Student: What chemical problem does this site on interleukin-36 receptor antagonist protein pose?

Tutor: It mixes nonpolar strand surfaces with charged and polar groups, so a binder must cover the greasy parts while offering partners to polar groups it takes away from water. All structures and outcomes here are computed, not measured.

Student: The target is: MMVLSGALCFRMKDSALKVLYLHNNQLLAGGLHAEKVIKGEEISVVPNRALDASLSPVILGVQGGSQCLSCGTEKGPILKLEPVNIMELYLGAKESKSFTFYRRDMGLTSSFESAAYPGWFLCTSPEADQPVRLTQIPEDPAWDAPITDFYFQQCD

The starting minibinder is: MTRNERILARLLAVADDPEFFFYKSLFELSFRVNAAQGKDPRTDPRYQSMIRQLRMIARAYRRRQRQ

The two are predicted to dock like this:
């Protein structure tokens, strides 16, 4: 069995440069602060090895991969942090579509589409310090439309 | 050809592996972002770290192919 020794480490900012960080067990997108430095969360990244690699299926974790971003509940696509070890999902090689996003690059940014809920994407609000969530992309976005493009940069 | 260019060429030679394609695309994105920030790939510690990680993945892939 081929195994990475650990998940890859990335930091995320939305296209408005809001830094993704963890607060009270929620992933929030912070604003730019001249007097306050927001430490970005180190996002753990592994591939979902059970799905088509050409679609770039990823699983994303926080807190060293001890919690993973998950899509869906009984009532539809809601983003959650579930206490599942990211390496267990990686090693299990199960489809795990509720934990999976298809990553698509758009030049310098990426979008993250839920594998469990096609057409639903990770997004942030235009306002700072709001939760990361899931959204459908409207055909004629308003000025207050969710932000679905992210800078995704390797940790130092 | 520099050492880093040889490493990248070796990694691209395994590009048809379904699992490896995914890791390669992540590191190619990181390279574009660093370049857009005006960082010299040969001297940037983040680029060097990325190349080391890709070499580990490529070695693991080649071991799997030999079994």
């Amino acid at each position: 069995m081929m195994v990475l020794s650990g998940a890859l480490c990335f930091r995320m900012k939305d296209s408005a440069l809001k830094v993704l960080y963890l607060h009270n067990n929620q992933l929030l997108a912070g604003g730019l602060h001249a007097e306050k430095v927001i430490k970005g969360e180190e996002i753990s990244v592994v591939p979902n090895r059970a799905l088509d690699a050409s679609l770039s299926p990823v699983i994303l974790g926080v807190q060293g991969g001890s919690q993973c971003l998950s899509c869906g509940t009984e009532k539809g696509p809601i983003l959650k942090l579930e206490p599942v070890n990211i390496m267990e999902l990686y090693l299990g090689a199960k489809e795990s579509k509720s934990f999976t996003f298809y990553r698509r690059d758009m030049g310098l940014t990426s979008s993250f589409e839920s594998a469990a809920y096609p057409g639903w994407f990770l997004c942030t609000s235009p306002e700072a310090d709001q939760p990361v969530r899931l959204t459908q992309i409207p055909e004629d976005p308003a000025w207050d439309a969710p932000i679905t493009d992210f800078y995704f940069q390797q940790c130092d | 050809m520099t050492r880093n260019e040889r490493i990248l060429a070796r990694l691209l030679a395994v590009a048809d592996d379904p699992e490896f394609f995914f890791y390669k695309s992540l590191f190619e994105l990181s390279f574009r972002v660093n370049a857009a920030q005006g960082k010299d790939p040969r001297t940037d510690p983040r680029y060097q770290s990325m190349i080391r990680q890709l070499r580990m993945i490529a070695r693991a892939y080649r071991r799997r192919q030999r079994q």

Each round modifies the template, meaning the best design so far. Are the binder replacements F22M and F27K together expected to enhance or reduce affinity?

Tutor: They are expected to reduce it. In helix 2, binder F22 lies against target V46, P47 and V58, and binder F27 against target L8. The variant has no reliable placement. Losing aromatic cover over this nonpolar patch is a plausible cause, though the two effects cannot be separated.

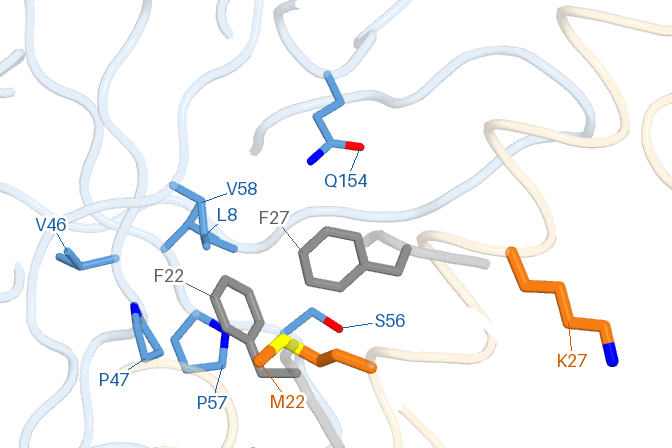
F22M and F27K are overlaid on the earlier pose near target L8, V46, P47 and V58, with old side chains gray, new ones orange and target residues blue. Dashes in these pictures mark polar contacts in a single prediction; some don't hold up in repeat predictions, and the text doesn't count them.

Student: Does F22Y with I57Y tend to improve or spoil binding?

Tutor: It spoils predicted binding. One replacement adds a hydroxyl to the ring facing that nonpolar patch, and the other enlarges a helix 3 residue touching target L4. Either might fit poorly, but the variant's position is too uncertain to tell.

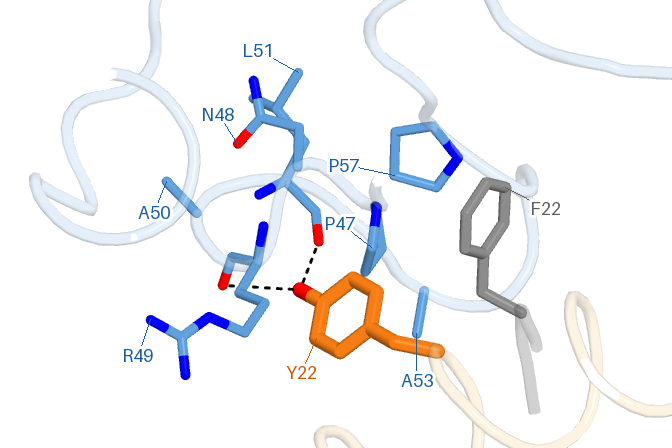
F22Y is shown near target P47, R49, A53 and P57.

Student: Tell me what N4R with I7T does to affinity.

Tutor: It raises predicted affinity, and this becomes the template. Neither helix 1 position touches the target steadily, before or after, so direct contacts do not explain it. Elsewhere, binder E19 gains a salt bridge to target R49 and contact with target L4, and binder F21 reaches target A53, while some other packing is lost. The effect may be indirect.

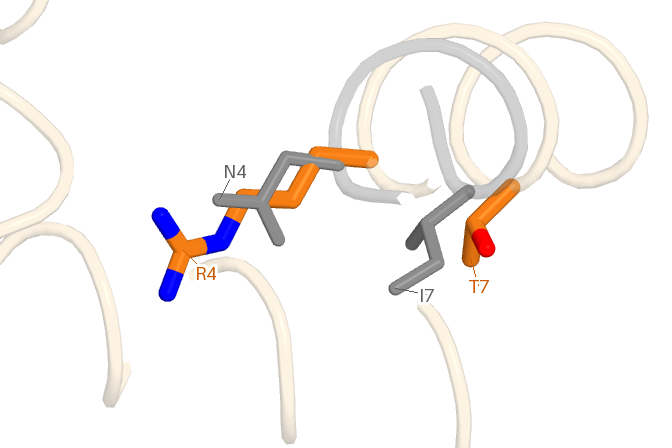
N4R and I7T are shown with the old binder overlaid on the new pose and no target residue nearby.

Student: Is the version with D16I and V33L a better binder than the template?

Tutor: No, it is predicted to be poorer. Binder position 16 makes no steady contact either way. Binder V33 only grazes target L108, whereas leucine rests against target L108, Y151 and Q153. Among other changes, binder F21 loses target A53 and S54, so added bulk at one end of the helix may unsettle the other.

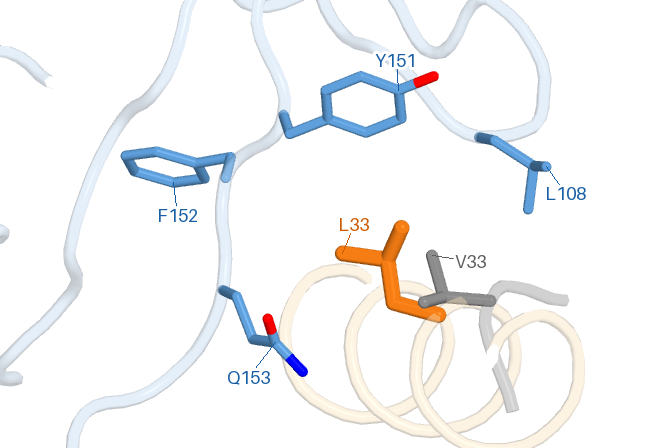
V33L is shown beside target L108, Y151, F152 and Q153.

Student: Is binding lower or higher after E19G with V33I?

Tutor: Far lower in the prediction, with no dependable bound arrangement. Binder E19 touches target M2 and L4, pairs with target R49 and hydrogen-bonds to target Y90. Glycine has no side chain for this and favors helices poorly, making it the likelier cause, though V33I may contribute.

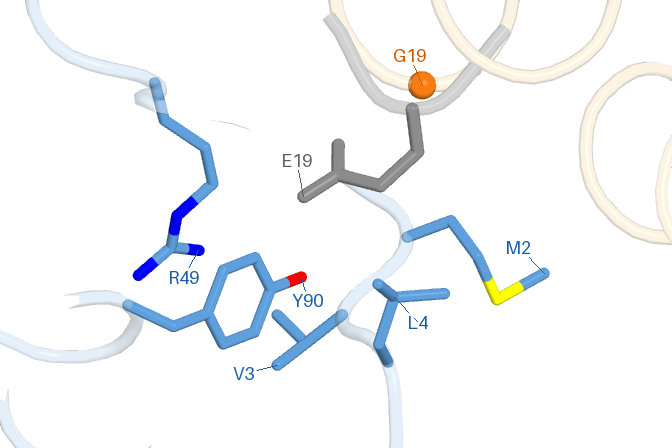
E19G is shown among target M2, L4, R49 and Y90.

Student: Is S49R likely to strengthen binding?

Tutor: No, it is predicted to weaken it. Binder S49, in helix 3, has no steady partner. Arginine there hydrogen-bonds to the backbone of target C155, but binder M56 loses target M2. The new bond perhaps fails to repay that loss and the cost of ordering a long side chain.

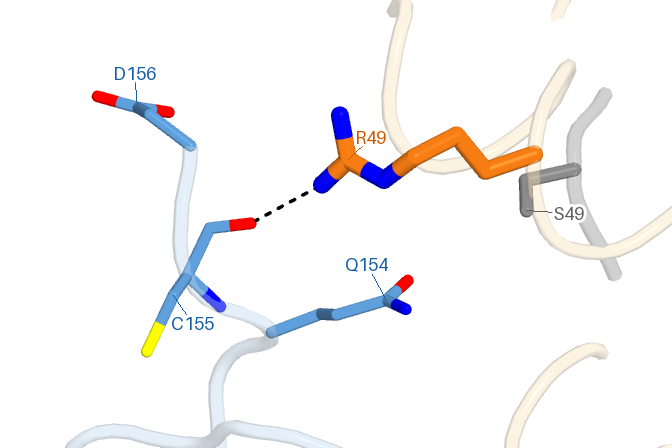
S49R is shown near target Q154, C155 and D156.

Student: Is F21Y expected to enhance or reduce affinity?

Tutor: It is expected to do neither appreciably, so the template keeps F21. Both rings lie against target A53 and S54, suggesting that the hydroxyl is tolerated but adds little.

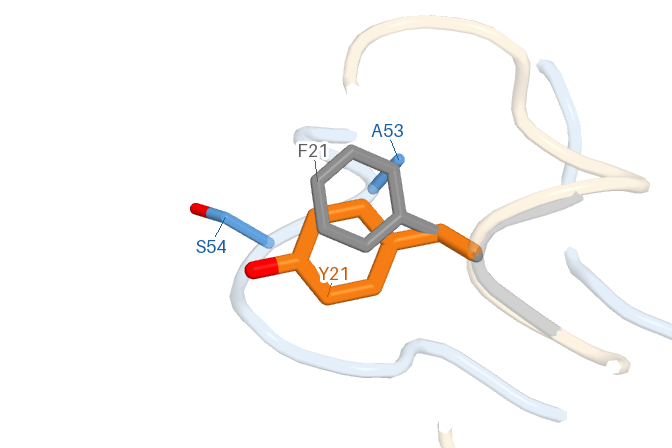
F21Y is shown beside target A53 and S54.

Student: Does R46E tend to improve or spoil binding?

Tutor: It spoils modelled binding. Binder R46, in helix 3, forms a salt bridge with target D156 and hydrogen-bonds to the backbone of target Q154. Glutamate still touches target D156 but makes neither bond. Contacts gained elsewhere apparently cannot offset putting a negative charge beside the target's acidic tail.

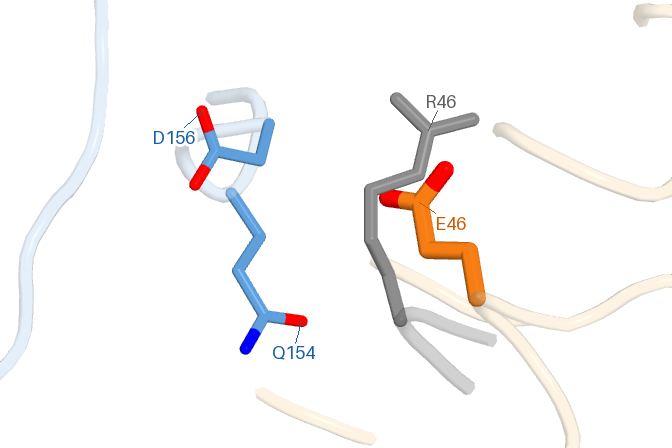
R46E is shown near target Q154 and D156, with the old binder overlaid on the new pose.

Student: Tell me what E19D with L29S does to affinity.

Tutor: It lowers predicted affinity sharply, leaving no trustworthy placement. Aspartate keeps the charge but may be too short to reach both target R49 and Y90. Serine also removes the binder leucine that covers target L108 and F152, so the blame cannot be assigned.

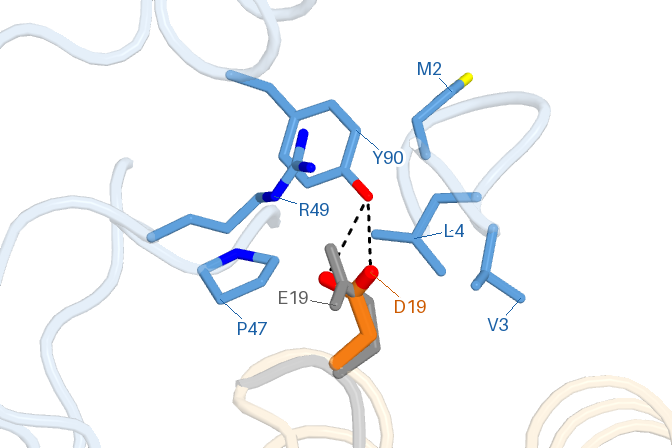
E19D is shown among target L4, P47, R49 and Y90.

Student: Does E19D with M50D make a better binder than the template?

Tutor: No, a far poorer one by prediction, again without a settled pose. Besides shortening binder E19, this turns binder M50, which leans on target Q154, into a short acid. Charge may be unwelcome so near the target's C-terminus.

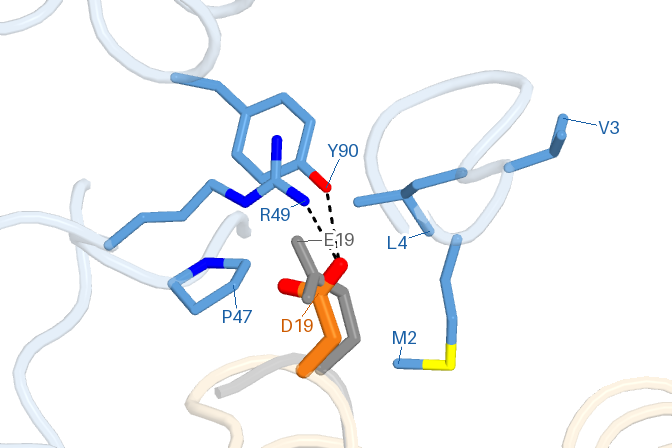
E19D is shown with target M2, L4, R49 and Y90.

Student: Is binding lower or higher after L29A?

Tutor: Neither; predicted binding is essentially the same, and the template keeps L29. Where leucine covers target L108 and F152, alanine just brushes target R103, D105, S110 and F152. The binder shifts: its F22 gains target S56 and P57, while its E19 loses the bonds to target R49 and Y90. New packing may compensate, so those bonds do not seem essential in every pose.

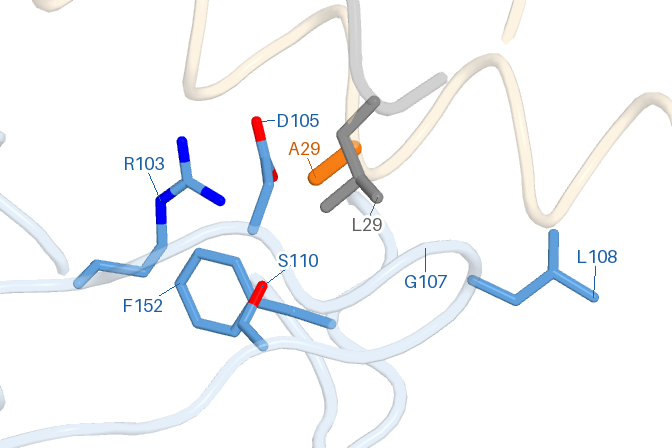
L29A is shown among target R103, D105, L108, S110 and F152.

Student: Is V33L with M50D likely to strengthen binding?

Tutor: No, it is expected to weaken it. Binder L33 meets target L108 more fully than valine does, but binder D50 keeps little of methionine's contact with target Q154. Either could be responsible. A pose survives here despite M50D, which hints that E19D contributes to the larger loss when those two are combined.

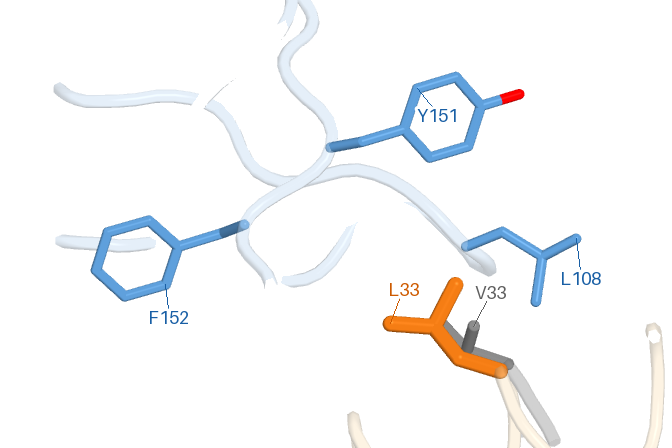
V33L is shown beside target L108, Y151 and F152.

Student: Is R32M expected to enhance or reduce affinity?

Tutor: It is expected to reduce it. Binder R32, in helix 2, forms a salt bridge with target D105 and a hydrogen bond to the backbone of target G107. Methionine merely rests against that glycine. This loop seems to need a charged hydrogen-bond donor, beyond a long side chain.

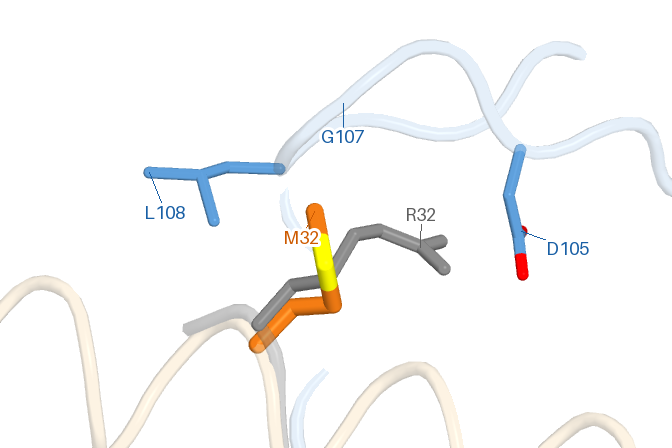
R32M is shown near target D105, G107 and L108.

Student: Does P18W with M50Y tend to improve or spoil binding?

Tutor: It improves predicted binding, and both enter the template. Binder P18, early in helix 2, only skims target P47, R49 and A53. Tryptophan spreads over target P47, A53, S56 and P57 and hydrogen-bonds to that alanine's backbone. Binder Y50 keeps the contact with target Q154. The pose moves, giving binder R4 a salt bridge to target E42, while binder F21 leaves target A53 and S54. This round alone cannot credit either replacement.

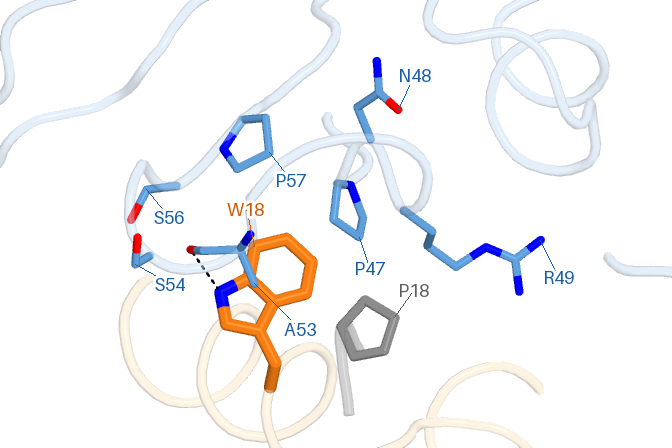
P18W is shown among target P47, A53, S56 and P57.

Student: Tell me what E19D with F22I does to affinity.

Tutor: It greatly lowers computed affinity, and the binder cannot be placed with confidence. In the template, binder E19 touches target P47 and R49 and bonds to target Y90, while binder F22 sits against target V45, V46, P47 and V58. A shorter acid and a smaller, branched hydrophobe may compromise both anchors.

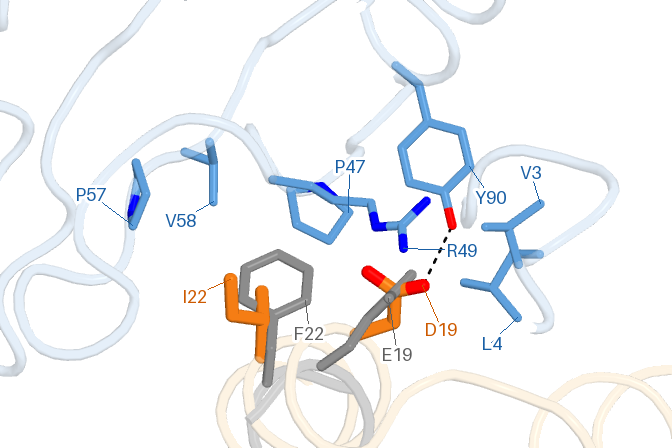
E19D and F22I are shown near target P47, R49, V58 and Y90.

Student: Is the W18P version a better binder than the template?

Tutor: Yes, it is predicted to be better, and it becomes the template. Proline gives up tryptophan's broad contact and hydrogen bond, touching only target R49. The binder shifts again: its R4 loses target E42, its E19 regains target L4, and its F21 returns to target A53 and S54. That seating may matter more than tryptophan's contacts. Only M50Y now distinguishes this design from the N4R and I7T template, so tyrosine appears to account for the earlier gain.

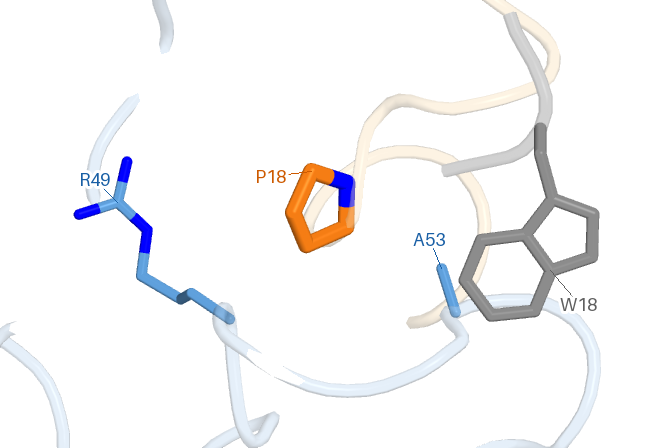
W18P is shown near target R49 and A53, with the old binder overlaid on the new pose.

Student: Which design is best overall?

Tutor: This one, carrying N4R, I7T and M50Y. It is predicted to bind far better than the start, with a confidently modelled interface. Its sequence is: MTRRERTLARLLAVADDPEFFFYKSLFELSFRVNAAQGKDPRTDPRYQSYIRQLRMIARAYRRRQRQ

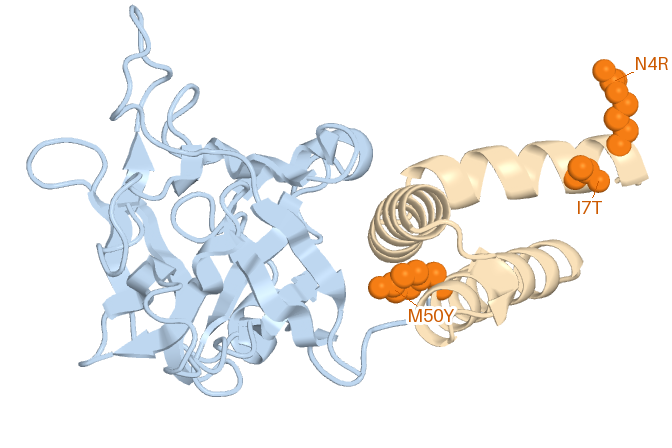
The whole final complex shows the target in pale blue, the binder in pale orange and the side chains that differ from the start as orange spheres.

Student: What does this target want from a binder?

Tutor: The predictions favor a nonpolar face on helix 2, with binder F22 against target L8, V45, V46, P47 and V58, and binder L26 against target F10 and F152, though L26 is never varied. Around it they favor matched polar groups: binder R32 for target D105, binder R46 for target D156, and binder E19 for target R49 and Y90. Binder Y50 both touches and hydrogen-bonds to target Q154. The binder's R4 and T7 help as a pair, for unclear reasons, while F21Y and L29A are tolerated.

The predictions argue against making binder position 32 nonpolar or position 46 acidic. They also disfavor shortening binder E19, replacing its F22, enlarging its V33 or putting aspartate at its position 50, although that evidence comes only from paired replacements. Finally, they warn against adding local contacts at the expense of the binder's overall seating, as S49R and P18W appear to do.